User: The target is prefoldin subunit 6 from Pentapetalae.

Target sequence: MISASFKRNELVLKELDLLREDANVYKLIGPVLVKQDLAEANANVRKRIEYISAELKRLDATVQDLEEKQNSKRDTILKLQQRIQSVQAGKGKA

Starting binder sequence: SRRSRRRFARRLPRRLARRLARAFAGSPRLLRSYPYFKLQLEDYIDELAESGELSEEEIEEEAERIVDLFLKVAKAADSEEEKADAKKRGKKNQ

Predicted complex (target, then binder):
Amino acid sequence: MISASFKRNELVLKELDLLREDANVYKLIGPVLVKQDLAEANANVRKRIEYISAELKRLDATVQDLEEKQNSKRDTILKLQQRIQSVQAGKGKA
Amino acid sequence: SRRSRRRFARRLPRRLARRLARAFAGSPRLLRSYPYFKLQLEDYIDELAESGELSEEEIEEEAERIVDLFLKVAKAADSEEEKADAKKRGKKNQ
């Protein structure tokens, strides 16, 4: 989803770069169309790409952190299970 | 995340997307600006959907109104550019 949004914005930037400097582009502000300078449109799309790229990087870091926490919890559970088995094994011998 | 899934699912209705694609394909001057307009319209549709204020039908009606407005403005702008280019060439040939 976010990767698809990145590709969409990258395509838009490529197409804007091919326009003539005097080309008419339009900004949509809610339901209203306003004529927009090509330079401003380019800058807006570049900002969106930067934001999306930063968000992708943040999400990757979050996933990695969650995986580390999951592995740590798994290790703790295994240690507790081993302690329970030791206690139960001694009890069963009784 | 499911949030990303929902935003992706709120794309432009196929009927409106075909209308836009057809109009832009017939206009070399506007063809390269189509992705920029489409991106902005789809962002606006997502905003309307997330607000919860409008039904799916009302959102589609709003999108159609904006598409109609854009096509009208774009055709007028394209015609003016053709006239300007013709004047330039005629003057140089004199």

Expert: All structures and outcomes here come from a structural model, so they are plausible predictions that no measurement has verified.

User: What happens with asparagine in place of the binder's Pro35, in helix 2?

Expert: The mutant ranks about level with the start, which remains the running best. Proline packs against the target's Glu15. Asparagine keeps that contact and adds side-chain and backbone hydrogen bonds to it, without evident benefit.

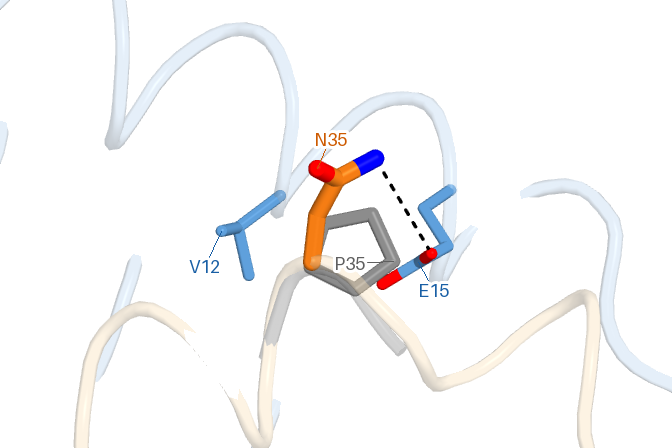
Asparagine (orange) in place of Pro35 (gray), with the target's Val12 and Glu15 in blue. The close-ups each come from a single predicted structure, whose polar contacts are dashed; only those that persist from model to model count as bonds in the text.

User: And tyrosine in place of Arg5, in helix 1?

Expert: It is predicted to be tolerated, with no real gain, and is not kept. Neither side chain has a lasting contact with the target.

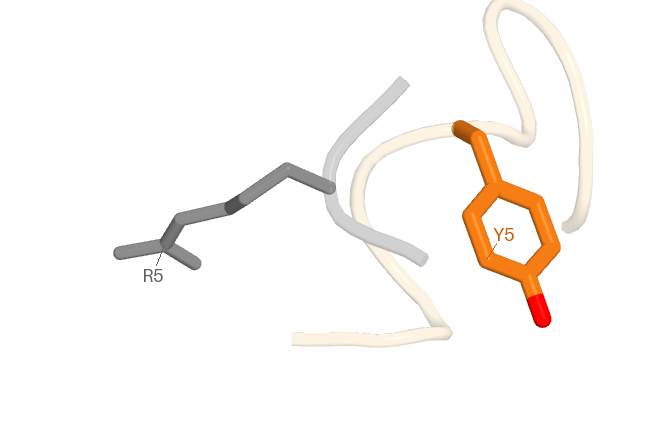
Tyrosine in place of Arg5, with the old binder overlaid on the new pose and no target residue nearby.

User: What about methionine in place of Pro35?

Expert: This mutant scores above the start and becomes the running best. Methionine still packs on the target's Glu15, adds a backbone hydrogen bond to it, and reaches Leu11. Since asparagine also bonds to Glu15, the added hydrophobic contact is the likelier source of the gain.

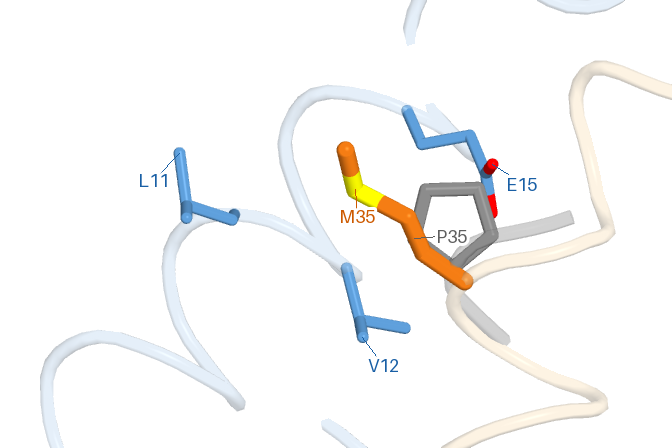
Methionine in place of Pro35, beside the target's Leu11, Val12 and Glu15.

User: Threonine in place of Ser33, in helix 2?

Expert: It ranks worse than the running best. Serine grazes the target's Glu15, Leu19 and Val25, while threonine only brushes Asn24. Such faint contacts do not explain the drop.

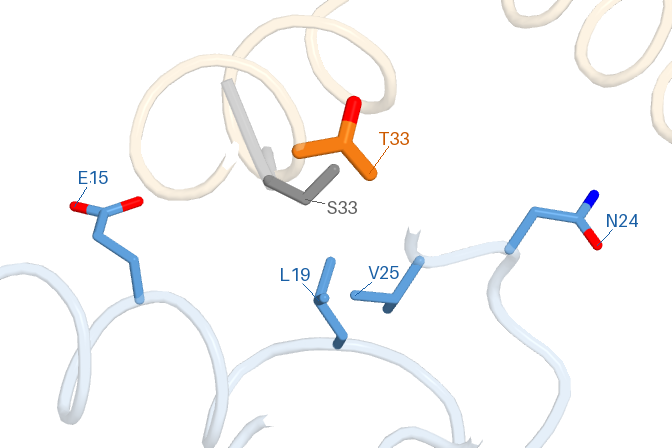
Threonine in place of Ser33, near the target's Glu15, Leu19, Asn24 and Val25.

User: Suppose we combine proline in place of Phe8, lysine in place of Arg10 and arginine in place of Tyr44?

Expert: The mutant scores far below the running best, and the model cannot place it reliably. In helix 1, Phe8 has no stable contact in the running best, and Arg10 lies near the target's like-charged Arg48. Tyr44, in helix 2, packs on the target's Gly30 and Pro31. Losing that ring could hurt, as could a helix-breaking proline, but the effects cannot be separated.

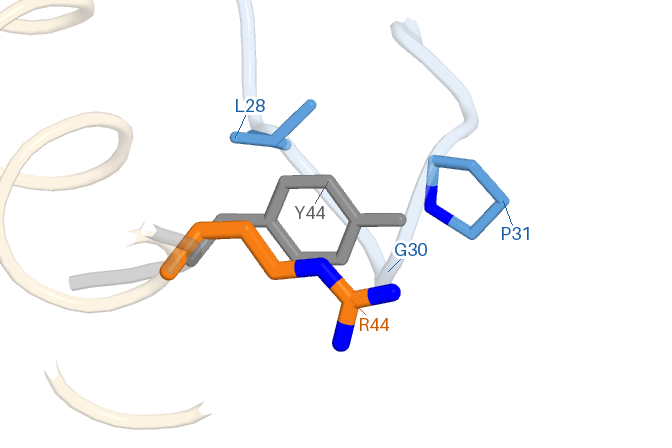
Arginine in place of Tyr44, by the target's Leu28, Gly30 and Pro31.

User: How does arginine in place of Ser4 fare?

Expert: The ranking hardly moves, so serine stays. This helix 1 position makes no consistent target contact either way, though the binder's Leu39 picks up one with the target's Arg8.

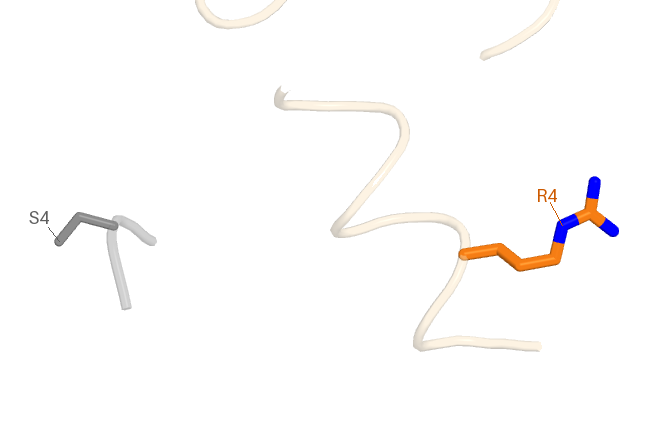
Arginine in place of Ser4, with the old binder overlaid on the new pose and no target residue nearby.

User: Aspartate in place of Leu39, in helix 2?

Expert: That is predicted to be very damaging, leaving no dependable pose. Leucine packs against the target's Asn9, Val12 and Arg48. A short, charged side chain probably cannot replace its hydrophobic surface, even with an arginine nearby.

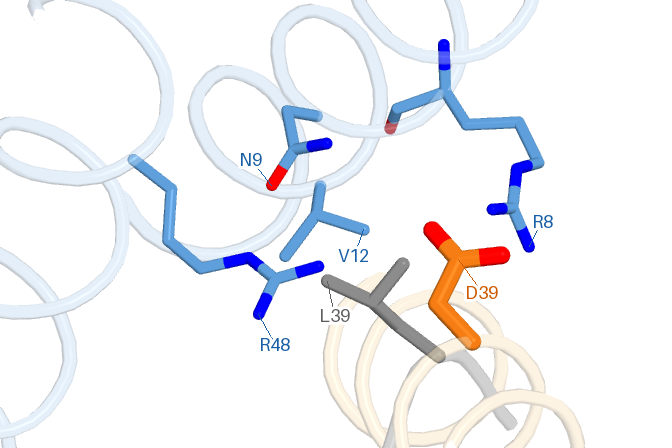
Aspartate in place of Leu39, overlaid on the earlier pose, with the target's Arg8, Asn9, Val12 and Arg48.

User: Then tyrosine in place of Leu39?

Expert: It also ranks far worse than the running best. Tyrosine touches the target's Val12 and Arg8, with a backbone hydrogen bond to the latter, but loses Asn9 and Arg48. The site seems to need leucine's size and shape as well as its nonpolar character.

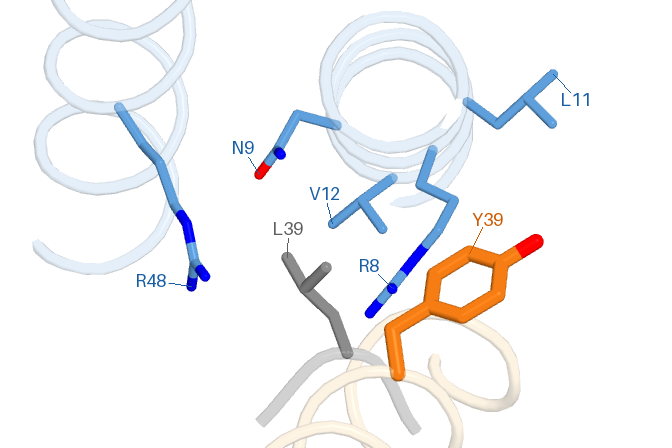
Tyrosine in place of Leu39, among the target's Arg8, Asn9, Leu11, Val12 and Arg48.

User: What of proline in place of Met35, isoleucine in place of Gln40 and glutamate in place of Asp43?

Expert: Together they score far below the running best, with an uncertain pose. Proline undoes the earlier gain. Further along helix 2, Gln40 hydrogen-bonds to the backbone of the target's strand at Tyr26 and Leu28, which an isoleucine side chain cannot do. Glutamate keeps the charge that pairs Asp43 with the target's Arg48, but is longer. Any of these may contribute.

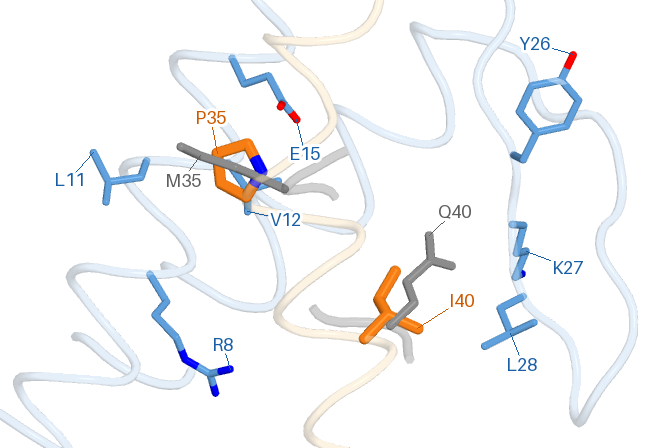
Isoleucine in place of Gln40 and proline in place of Met35, overlaid on the earlier pose, with target residues including Leu11, Glu15, Tyr26 and Leu28.

User: Isoleucine in place of Arg5, aspartate in place of Tyr36 and tryptophan in place of Phe37?

Expert: The set is predicted to be severely damaging, and no convincing complex emerges. Arg5 is off the interface, but Tyr36, in helix 2, nestles among the target's Val12, Leu16, Val25, Ala41 and Val45 and hydrogen-bonds to Gln36. Aspartate would likely bury a charge there. Tryptophan might also crowd the target's Leu33, where Phe37 rests.

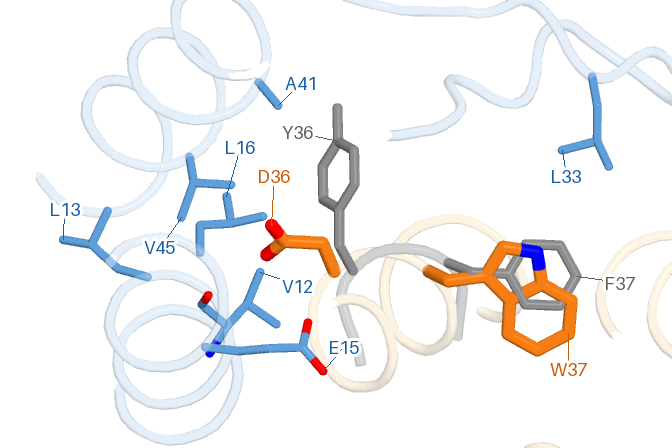
Aspartate in place of Tyr36 and tryptophan in place of Phe37, overlaid on the earlier pose, with target residues including Val12, Leu16, Leu33 and Val45.

User: Valine in place of Met35?

Expert: This ranks far worse than the running best. Valine packs on the target's Val12 and Glu15 but misses Leu11, and the binder's Leu39 loses the target's Arg48. Proline and asparagine miss Leu11 too, so valine's branched shape, often awkward in a helix, may add to the cost.

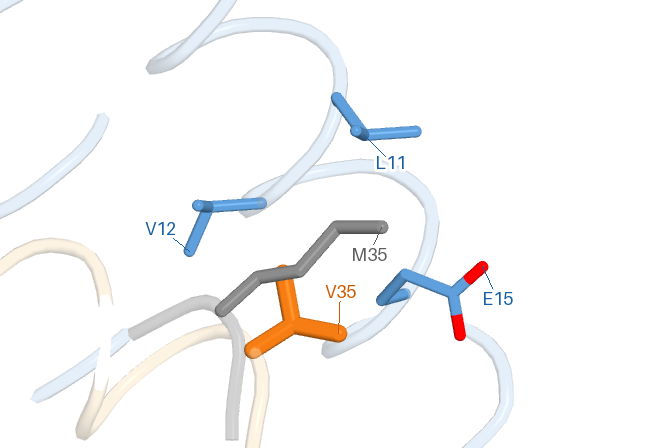
Valine in place of Met35, beside the target's Leu11, Val12 and Glu15.

User: How about threonine in place of Ser33, with glutamate in place of Leu69 and glutamine in place of Glu81, both in helix 3?

Expert: The mutant scores below the running best. Thr33 barely meets the target, while Gln81 gains a hydrogen bond to its Asp22. Glu69 still lies against the target's Leu33, where a charge probably fits less well than leucine. Threonine alone already costs something, so the blame is unclear.

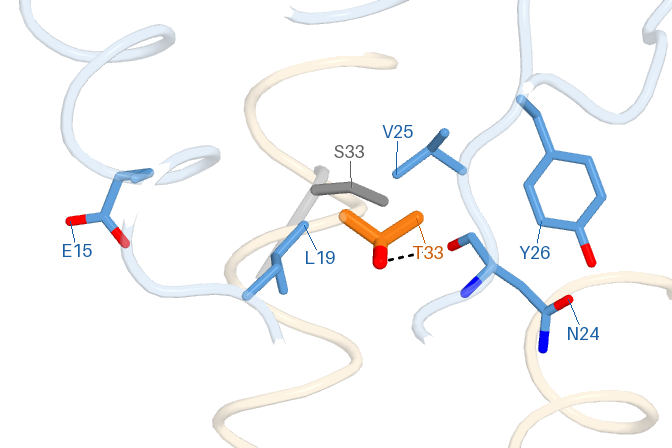
Threonine in place of Ser33, near the target's Glu15, Leu19, Asn24, Val25 and Tyr26.

User: Histidine in place of Glu42, in helix 2?

Expert: It is predicted to be damaging. Glutamate forms a salt bridge with the target's Arg8, whereas histidine makes no lasting contact, and the binder's Arg11 now sits near that same positive charge. An acid appears to suit this spot.

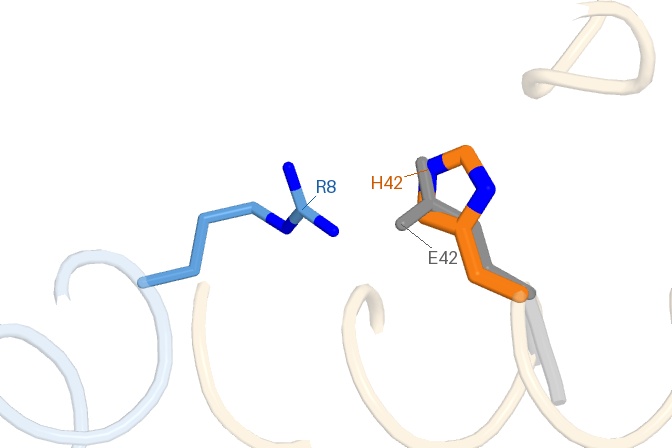
Histidine in place of Glu42, with the target's Arg8.

User: And threonine in place of Ser33, asparagine in place of Lys38 and glutamine in place of Glu81?

Expert: This mutant ranks better, and all three substitutions enter the running best. Thr33 skims the target's Leu19, Asn24 and Val25, Gln81 skims Arg20 and Asp22, and position 38, in helix 2, stays out of contact. Elsewhere the binder's Arg29, Arg32 and Met35 gain packing on the target's Leu19, Leu18 and Val12 respectively, while its Leu39, Gln40 and Phe70 lose some. The binder may settle differently, but no single substitution can take the credit.

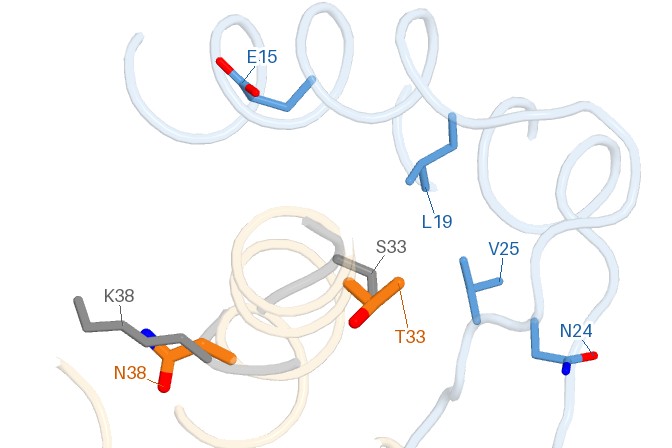
Threonine in place of Ser33 and asparagine in place of Lys38, with the target's Glu15, Leu19, Asn24 and Val25.

User: Phenylalanine in place of Tyr44, arginine in place of Ile66 and isoleucine in place of Ala77?

Expert: The combination scores far below the running best and has no trustworthy pose. The binder's Tyr44 and Ile66, from helices 2 and 3, both cover the target's Leu28 and Pro31, and Ala77 lightly touches its Asn24 and Tyr26. Arginine on that nonpolar patch is a plausible culprit, though the lost hydroxyl or added bulk could matter.

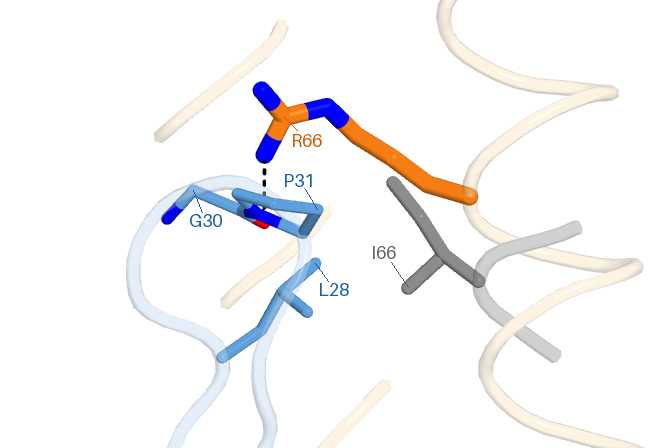
Arginine in place of Ile66, by the target's Leu28, Gly30 and Pro31.

User: Histidine in place of Arg32, lysine in place of Tyr36 and leucine in place of Glu62?

Expert: These rank far worse, again without a reliable placement. Arg32, in helix 2, lies along the target's Leu18 and Leu19 and forms a salt bridge with Glu15, which histidine is unlikely to match. Lysine would bring a charge into the largely hydrophobic site of Tyr36. Glu62, in helix 3, only grazes the target's Pro31, so it seems the least likely cause.

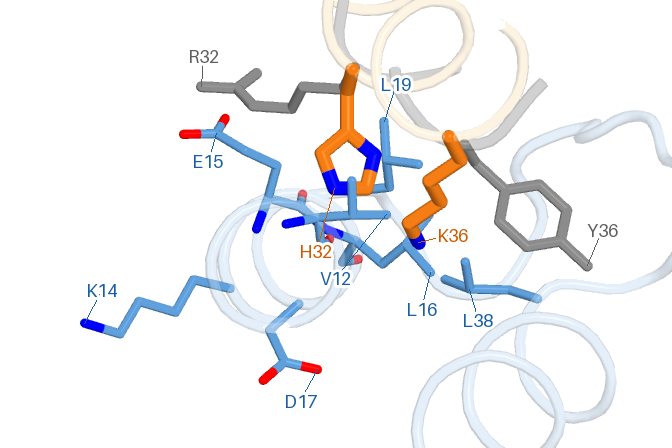
Lysine in place of Tyr36 and histidine in place of Arg32, overlaid on the earlier pose, with target residues including Val12, Glu15, Leu16 and Leu19.

User: Alanine in place of Tyr34, in helix 2?

Expert: The substitution is predicted to be advantageous and joins the running best. Neither residue holds a contact with the target, so the effect is presumably indirect, perhaps through alanine's preference for helices. The binder's Gln40 and Phe70 regain packing on the target's Leu28 and Leu33, although its Arg29, Tyr36 and Val73 give some up.

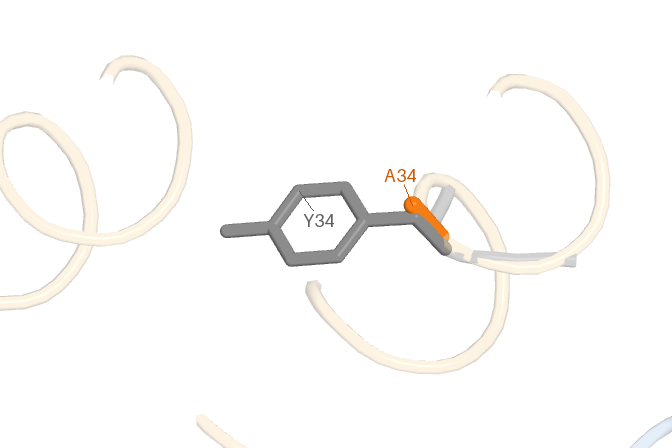
Alanine in place of Tyr34, with no target residue close enough to show.

User: Which design is best overall?

Expert: That last mutant, which carries Thr33, Ala34, Met35, Asn38 and Gln81. It ranks far better than the start, and its interface is predicted with confidence.

Final binder sequence: SRRSRRRFARRLPRRLARRLARAFAGSPRLLRTAMYFNLQLEDYIDELAESGELSEEEIEEEAERIVDLFLKVAKAADSEQEKADAKKRGKKNQ

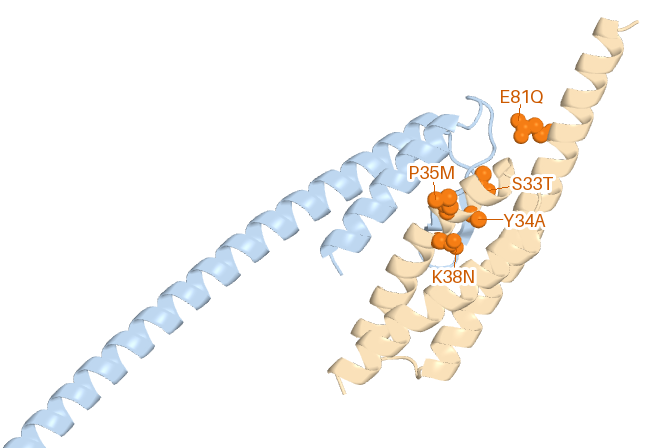
The final complex, with the target pale blue, the binder pale orange and side chains that differ from the start as orange spheres.

User: What does this target want from a binder?

Expert: The predictions favor an interface led by the binder's helix 2. Single substitutions support a long, flexible, nonpolar residue at 35 reaching the target's Leu11, leucine at 39 against its Val12, and an acid at 42 facing its Arg8.

Other preferences are less certain, because those positions change only in groups. On helix 2, they are tyrosine at 36 in the target's hydrophobic site, glutamine at 40 bonding to its strand, and Arg32 and Asp43 pairing with its Glu15 and Arg48. The binder's nonpolar Phe37, Tyr44, Ile66 and Leu69 cover the target's Leu28, Pro31 and Leu33.

The predictions argue against charges on those nonpolar patches, valine at 35, tyrosine at 39 and losing the salt bridge at 42. Extra hydrogen bonds alone need not help, and changes at 4 and 5 make little difference, though a position without contacts, such as 34, can still matter.